A strand surface that mixes aromatic and aliphatic side chains with polar groups poses a double problem: a binder must cover the greasy patches while replacing the hydrogen bonds lost when water leaves. Here that surface belonged to an ApaG domain-containing protein from Verrucomicrobiota, and the binder was a nanobody. All structures were predicted and all binding outcomes inferred from them, with nothing measured.

Target: MASVTGPTPLVLANVQPTGKELPGLRVTVDKVVHHRDVNFPPETPHAFVYFLTISNLSQETVKLLGRKWIIRAPDGTIEIVEGDGIVGETPTLPPGEKFSYNSYHLAGGPLTAEGSFHGTTQSGERIYTRIPVFALTPPSDPS

Starting nanobody: EVQLVESGGGLVQAGGSLRLSCVASGITVSKTILAWYRQPPGNERDWVATISADKADYADSVKGRFTVSRDNAKNTLYLQMNSLEPEDTATYYCWDILTDIWGQGTLVTVSS

The two are predicted to dock like this:
Amino acid sequence: MASVTGPTPLVLANVQPTGKELPGLRVTVDKVVHHRDVNFPPETPHAFVYFLTISNLSQETVKLLGRKWIIRAPDGTIEIVEGDGIVGETPTLPPGEKFSYNSYHLAGGPLTAEGSFHGTTQSGERIYTRIPVFALTPPSDPS
Amino acid sequence: EVQLVESGGGLVQAGGSLRLSCVASGITVSKTILAWYRQPPGNERDWVATISADKADYADSVKGRFTVSRDNAKNTLYLQMNSLEPEDTATYYCWDILTDIWGQGTLVTVSS
Repeated sequence: MASVTGPTPLVLANVQPTGKELPGLRVTVDKVVHHRDVNFPPETPHAFVYFLTISNLSQETVKLLGRKWIIRAPDGTIEIVEGDGIVGETPTLPPGEKFSYNSYHLAGGPLTAEGSFHGTTQSGERIYTRIPVFALTPPSDPS
Repeated sequence: EVQLVESGGGLVQAGGSLRLSCVASGITVSKTILAWYRQPPGNERDWVATISADKADYADSVKGRFTVSRDNAKNTLYLQMNSLEPEDTATYYCWDILTDIWGQGTLVTVSS
């Protein structure tokens, strides 16, 4: 999630992905790990570490070029983060290949995350794949 | 076996600069999330900075003066500390969030 740590004031970009959703290009949220006792800034005391895998189960060779994240707070507040690259890379995935990575998000409380990765096929067709919605919440039941 | 070994601490005058190193083994610095913490004498441990493959975050008290970086070829995390103040006096630790392993710490003393 997001290469930028501080919120940039949002200019709401078009939230719709561009290009065609590529069947067989799949995103799995492998796990989310929570840390609190790291003394992060008081306004964002939670760190959520997320692990993702992008699997190319299509017949196309895909070059992944960027991401868009949509992060929602329970009060309906939305943060949109867009950028070039995925953890600073633009991987090329032939059919059957995958790309896994982890990153983190500092948060003030529970959130949900979703979004998309976009890129091109070998023929230059613009494509995207959706990131399934996942929770950024403390794992323990509140006790 | 995961190890993190800090070095580069020492005595420096206020306004000076110092670069700390954290050499990792048993993990790959480009594949994890690493942080710098510091513990001032007689006080609780404070967060300084965190870095992943694609971003870094800083505590407000060090923003603009400290820079965290990595050298993937040397499997090493750095903390460049500029414009040091006496309040920066602390033992500095590196930490790997994924394995929960801490280094032994390196002492930085900033004199006025």

Numbering runs sequentially along each chain, not by an antibody scheme. Each candidate was made from, and compared with, the template, meaning the best design so far. Mutated residues are always the nanobody's, and the partners they contact are the target's.

## Candidate 1: Positions 57 and 95

The mutations were Asp57 to Met and Trp95 to Met. In CDR2, Asp57 had hydrogen-bonded to target Tyr104 and lain against Leu106; in CDR3, Trp95 grazed His35. The predicted effect on binding was a large reduction. No reliable complex emerged. Methionine cannot replace a carboxylate's hydrogen bonding, though either mutation could have been responsible.

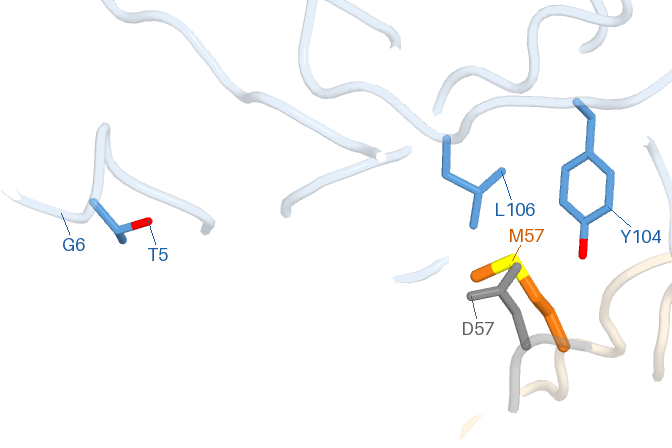
Asp57 to Met near target Tyr104 and Leu106, with the old side chain gray, the new one orange and target residues blue. The close-ups each come from a single predicted structure, whose polar contacts are dashed; a bond that most other predictions lack is treated as absent in the text.

## Candidate 2: Positions 33, 53, 56 and 98

This candidate combined Ile33 to Val, Ala53 to Pro, Ala56 to Thr and Leu98 to Glu. Ile33 in CDR1 had covered target Val49, Ser103 and Tyr104; Ala53 met Val87, Ala56 brushed Tyr104, and Leu98 rested on Phe51. With these mutations, the modelled binder held the target less firmly. Val33 gained a backbone hydrogen bond to Asn102, but Glu98 put a charge against Phe51, one plausible cost.

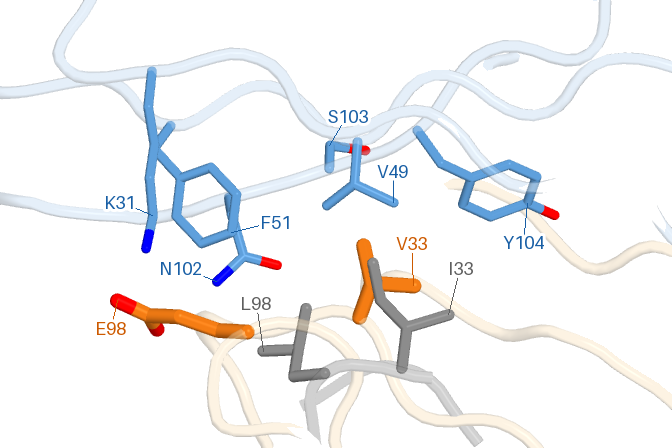
Ile33 to Val and Leu98 to Glu, with target Val49, Phe51 and Asn102.

## Candidate 3: Positions 55 and 56

Lys55 to Ser accompanied Ala56 to His. Lys55 had lain on target Tyr104 and hydrogen-bonded to its backbone, while Ala56 only skimmed it. Predicted binding went down. Ser55 kept the packing but lost the bond, perhaps for lack of reach, and His56 added little contact.

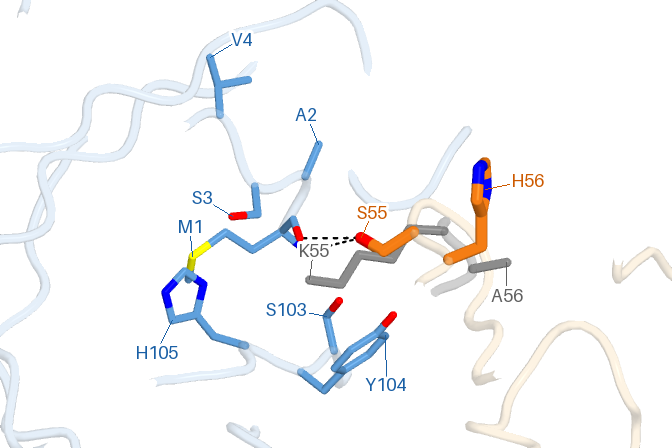
Lys55 to Ser and Ala56 to His beside target Tyr104.

## Candidate 4: Four CDR2 positions

The mutations were Ser52 to Asn, Asp54 to Thr, Lys55 to Arg and Asp57 to Glu. Asp54 had touched target Val87 and hydrogen-bonded to Ser103; the other three surrounded Tyr104. The computed effect on binding was a large reduction. The nanobody could not be placed with confidence, so no single mutation could be blamed.

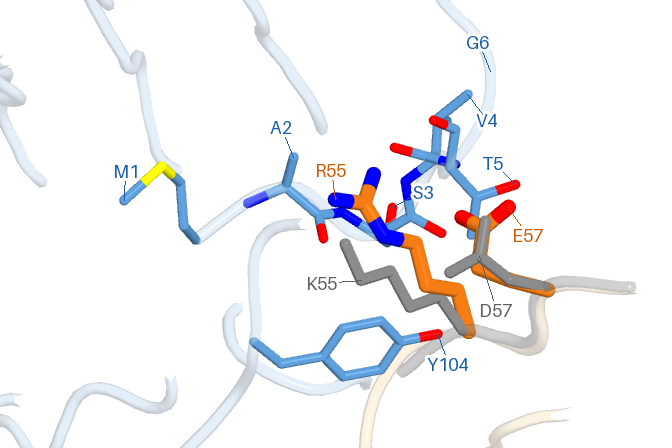
Lys55 to Arg and Asp57 to Glu near target Tyr104, laid onto the template's pose.

## Candidate 5: Position 98

Leu98 to Lys replaced the side chain resting on target Phe51. With this mutation, the binder was predicted to hold the target far less firmly, and its placement became uncertain. Since glutamate here had also belonged to a weaker candidate, this aromatic patch probably preferred hydrocarbon to either charge.

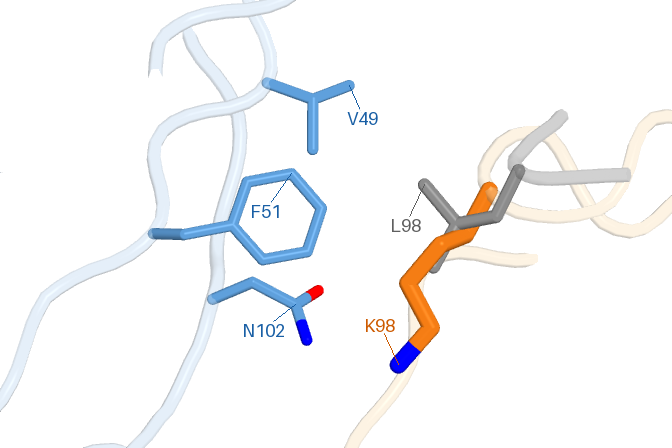
Leu98 to Lys beside target Phe51 and Val49.

## Candidate 6: Positions 32 and 33

Thr32 to Ser came with Ile33 to Leu. Thr32 had grazed target Asn102, and Ile33 spanned Val49, Ser103 and Tyr104. Predicted binding fell sharply, leaving no trustworthy pose. Both mutations removed a β-branch, which may have helped keep this stretch extended against the target.

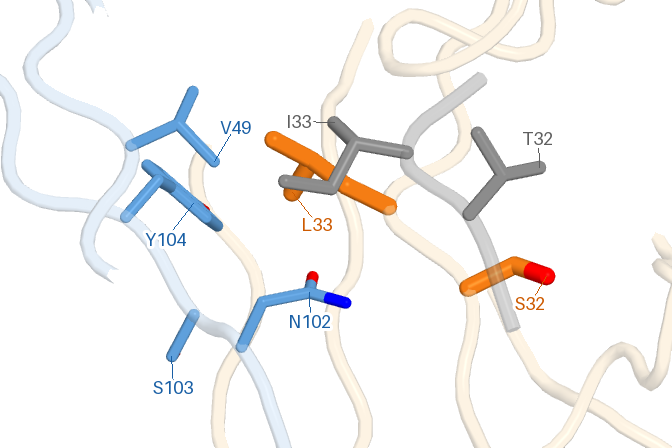
Ile33 to Leu and Thr32 to Ser, with target Val49, Asn102 and Tyr104.

## Candidate 7: All three CDRs

The mutations were Lys31 to Arg, Asp54 to Glu, Asp57 to Ser and Ile97 to Leu. Lys31 had made a backbone hydrogen bond to target Asn102, the aspartates bonded to Ser103 and Tyr104, and Ile97 covered His35 and Val49. The predicted effect on binding was a large reduction. Without a credible complex, the cause stayed unresolved.

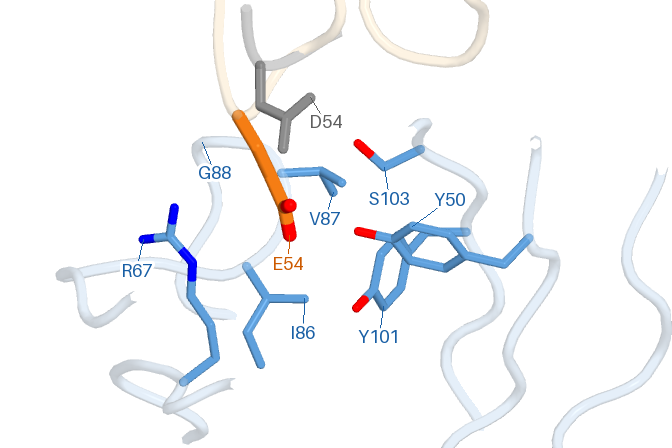
Asp54 to Glu near target Arg67, Val87 and Ser103.

## Candidate 8: The CDR2 aspartates

Asp54 to Leu and Asp57 to Asn altered the hydrogen-bond partners of target Ser103 and Tyr104. With both mutations, the modelled binder held the target far less firmly. No dependable pose remained, possibly because the loop needed at least one of these carboxylates.

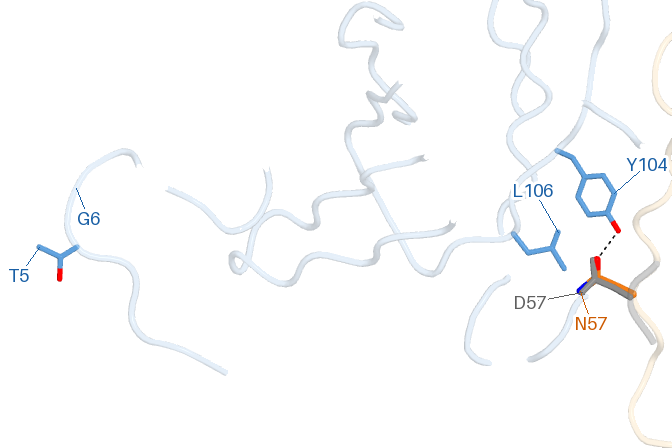
Asp57 to Asn beside target Tyr104 and Leu106.

## Candidate 9: Position 97

Ile97 to Leu, now alone, reshaped the residue covering target His35 and Val49. Predicted binding stayed about level, and the template was kept. Leu97 retained His35 but left Val49, suggesting that this position tolerated a change of shape.

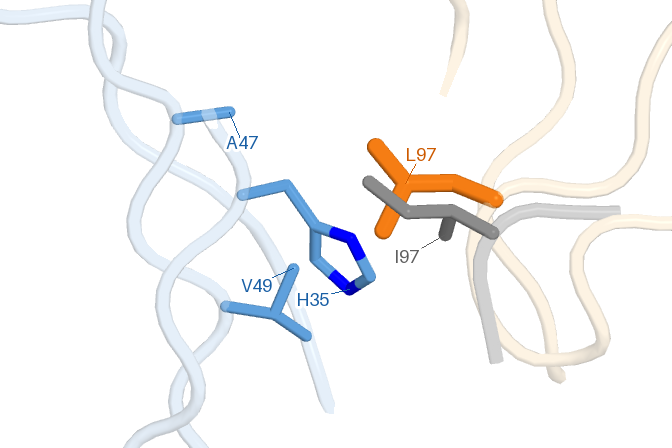
Ile97 to Leu near target His35 and Val49.

## Candidate 10: Position 54

Asp54 to Thr isolated a mutation from candidate 4, at the contact with target Val87 and Ser103. The computed effect on binding was a large reduction, with no convincing pose. A neutral, branched side chain may have suited this turn poorly, and it could alone account for candidate 4's result.

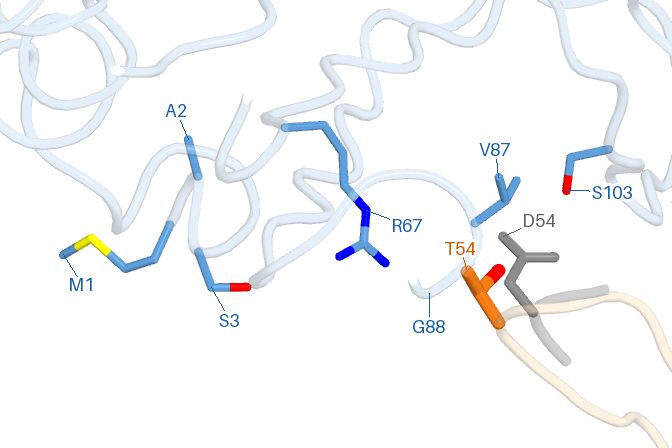
Asp54 to Thr near target Val87 and Ser103.

## Candidate 11: CDR2 and position 97

This candidate carried Asp54 to Glu, Lys55 to Gln, Asp57 to Ser and Ile97 to Phe. The old residues had engaged target Val87, Ser103, Tyr104, Leu106, His35 and Val49. With these mutations, the binder was expected to hold the target less firmly. Glu54 gained a salt bridge to Arg67 and a hydrogen bond to Tyr50, while Gln55 and Phe97 preserved the earlier contacts. Ser57 still bonded to Tyr104 but lost Leu106. The contacts did not clearly explain the decline.

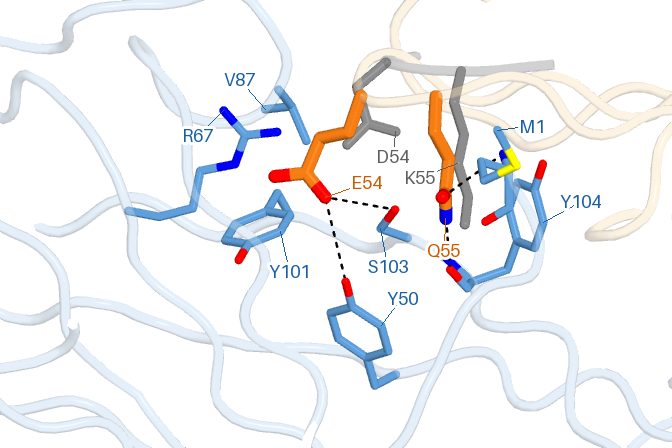
Asp54 to Glu and Lys55 to Gln, with target Tyr50, Arg67 and Tyr104.

## Candidate 12: Position 52

Ser52 to Arg lengthened a CDR2 residue that had touched only target Tyr104. Predicted binding went up, and this became the template. Arg52 lay across Val87, Ser103 and Tyr104 and hydrogen-bonded to Asn102, including its backbone. A long aliphatic stem with a polar tip apparently suited this mixed surface, outweighing Asp54's loss of contact with Val87 and Ser103.

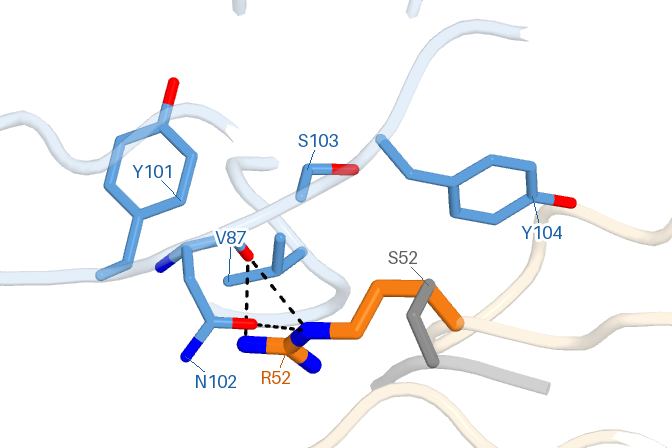
Ser52 to Arg, with target Val87, Asn102, Ser103 and Tyr104.

## Candidate 13: Positions 28 and 50

Thr28 to Lys accompanied Thr50 to Met. Thr28 had no lasting target contact; Thr50 lay against Tyr104 and made a backbone hydrogen bond to it. The predicted effect on binding was an improvement, and both mutations were carried forward. Met50 kept those interactions and reached Phe40, while Lys28 remained out of contact. Flexible methionine between two aromatic rings was the likelier contributor, although it was never tested alone.

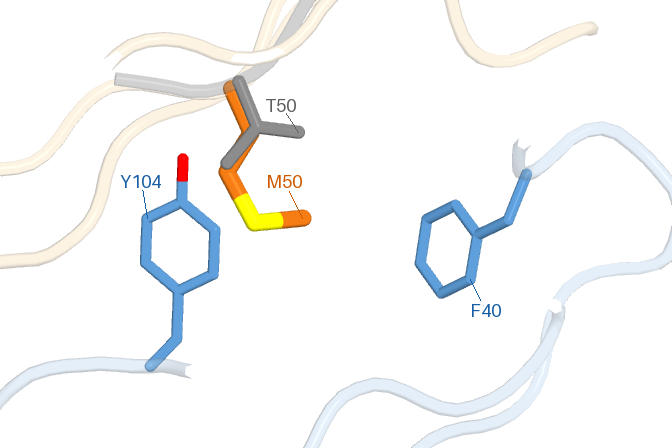
Thr50 to Met, with target Phe40 and Tyr104.

## Candidate 14: Positions 30, 33, 55 and 97

The mutations were Ser30 to Asp, Ile33 to Val, Lys55 to Gln and Ile97 to Ala. In the template, Ser30 had no stable partner, Ile33 covered target Val49, Ser103 and Tyr104, Lys55 touched Tyr104, and Ile97 met His35. With these mutations, the modelled binder held the target more firmly, and all four entered the template.

Val33 left Val49 and formed a backbone hydrogen bond to Asn102, as in candidate 2. Ala97 took up Val49, Gln55 stayed on Tyr104, and Asp30 grazed Glu89. The nanobody's Thr32 gained a hydrogen bond to Asn102, while its Lys31 traded Asn102 for Glu89. Smaller side chains may have let CDR1 settle closer, but no mutation could be credited alone.

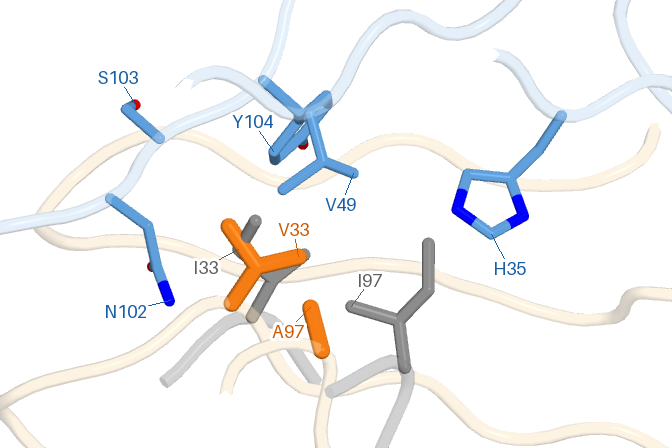
Ile33 to Val and Ile97 to Ala, with target His35, Val49 and Asn102.

## Candidate 15: Position 55

Gln55 to His changed a residue lying on target Tyr104. Predicted binding stayed essentially put, so the template was retained. His55 made only glancing contact with Tyr104, suggesting that this position now contributed little.

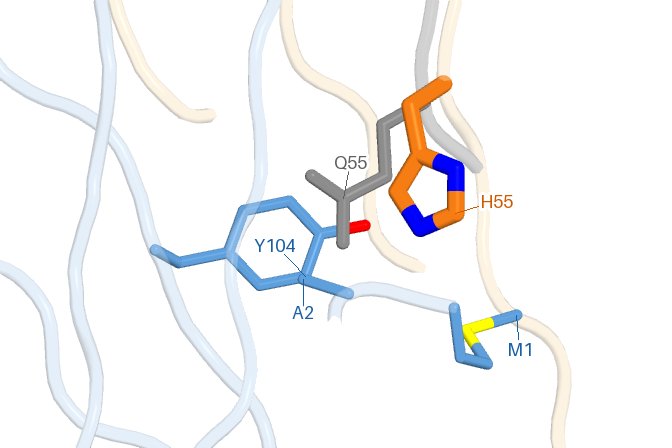
Gln55 to His near target Tyr104.

## Candidate 16: Positions 32 and 51

Thr32 to Glu came with Ile51 to Leu. Thr32 had hydrogen-bonded to target Asn102, and Ile51 brushed Tyr104. The computed effect on binding was a reduction. Both interactions survived, so the contacts offered no explanation, though β-branching had again been removed.

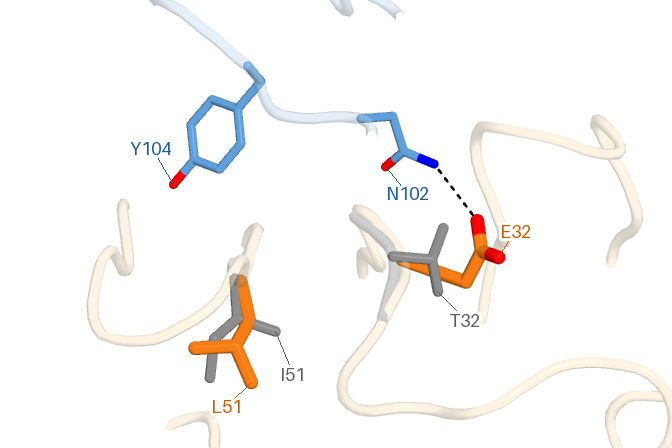
Thr32 to Glu and Ile51 to Leu, with target Asn102 and Tyr104.

## What the predictions favor

Candidate 14 was the best design, with a confidently modelled interface and predicted binding far better than the start's. It carried Lys28, Asp30, Val33, Met50, Arg52, Gln55 and Ala97.

Final nanobody: EVQLVESGGGLVQAGGSLRLSCVASGIKVDKTVLAWYRQPPGNERDWVAMIRADQADYADSVKGRFTVSRDNAKNTLYLQMNSLEPEDTATYYCWDALTDIWGQGTLVTVSS

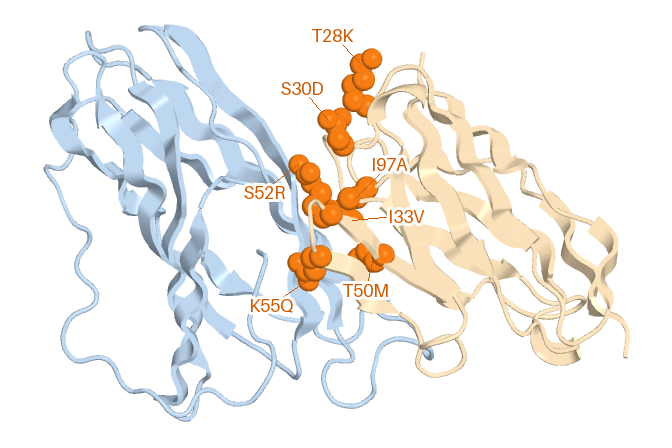
The final complex, with the target pale blue, the nanobody pale orange and side chains differing from the start as orange spheres.

The predictions favored a binder built around the target's strand from Asn102 to Tyr104. Its partners were β-branched residues at nanobody positions 32 and 33, methionine at 50, arginine at 52 and aspartate at 57, together supplying packing and hydrogen bonds. Around this core, the nanobody's Trp47 covered the target's loop from Asp37 to Pro41, Lys31 formed a salt bridge with target Glu89, and Leu98 gave target Phe51 a nonpolar partner. Positions 55 and 97 allowed some variety.

The predictions disfavored charge at 98 and threonine at 54, the latter tested only before Arg52 arrived. On the weaker evidence of combined mutations, they also argued against replacing Asp57 or removing the β-branches at 32 and 33.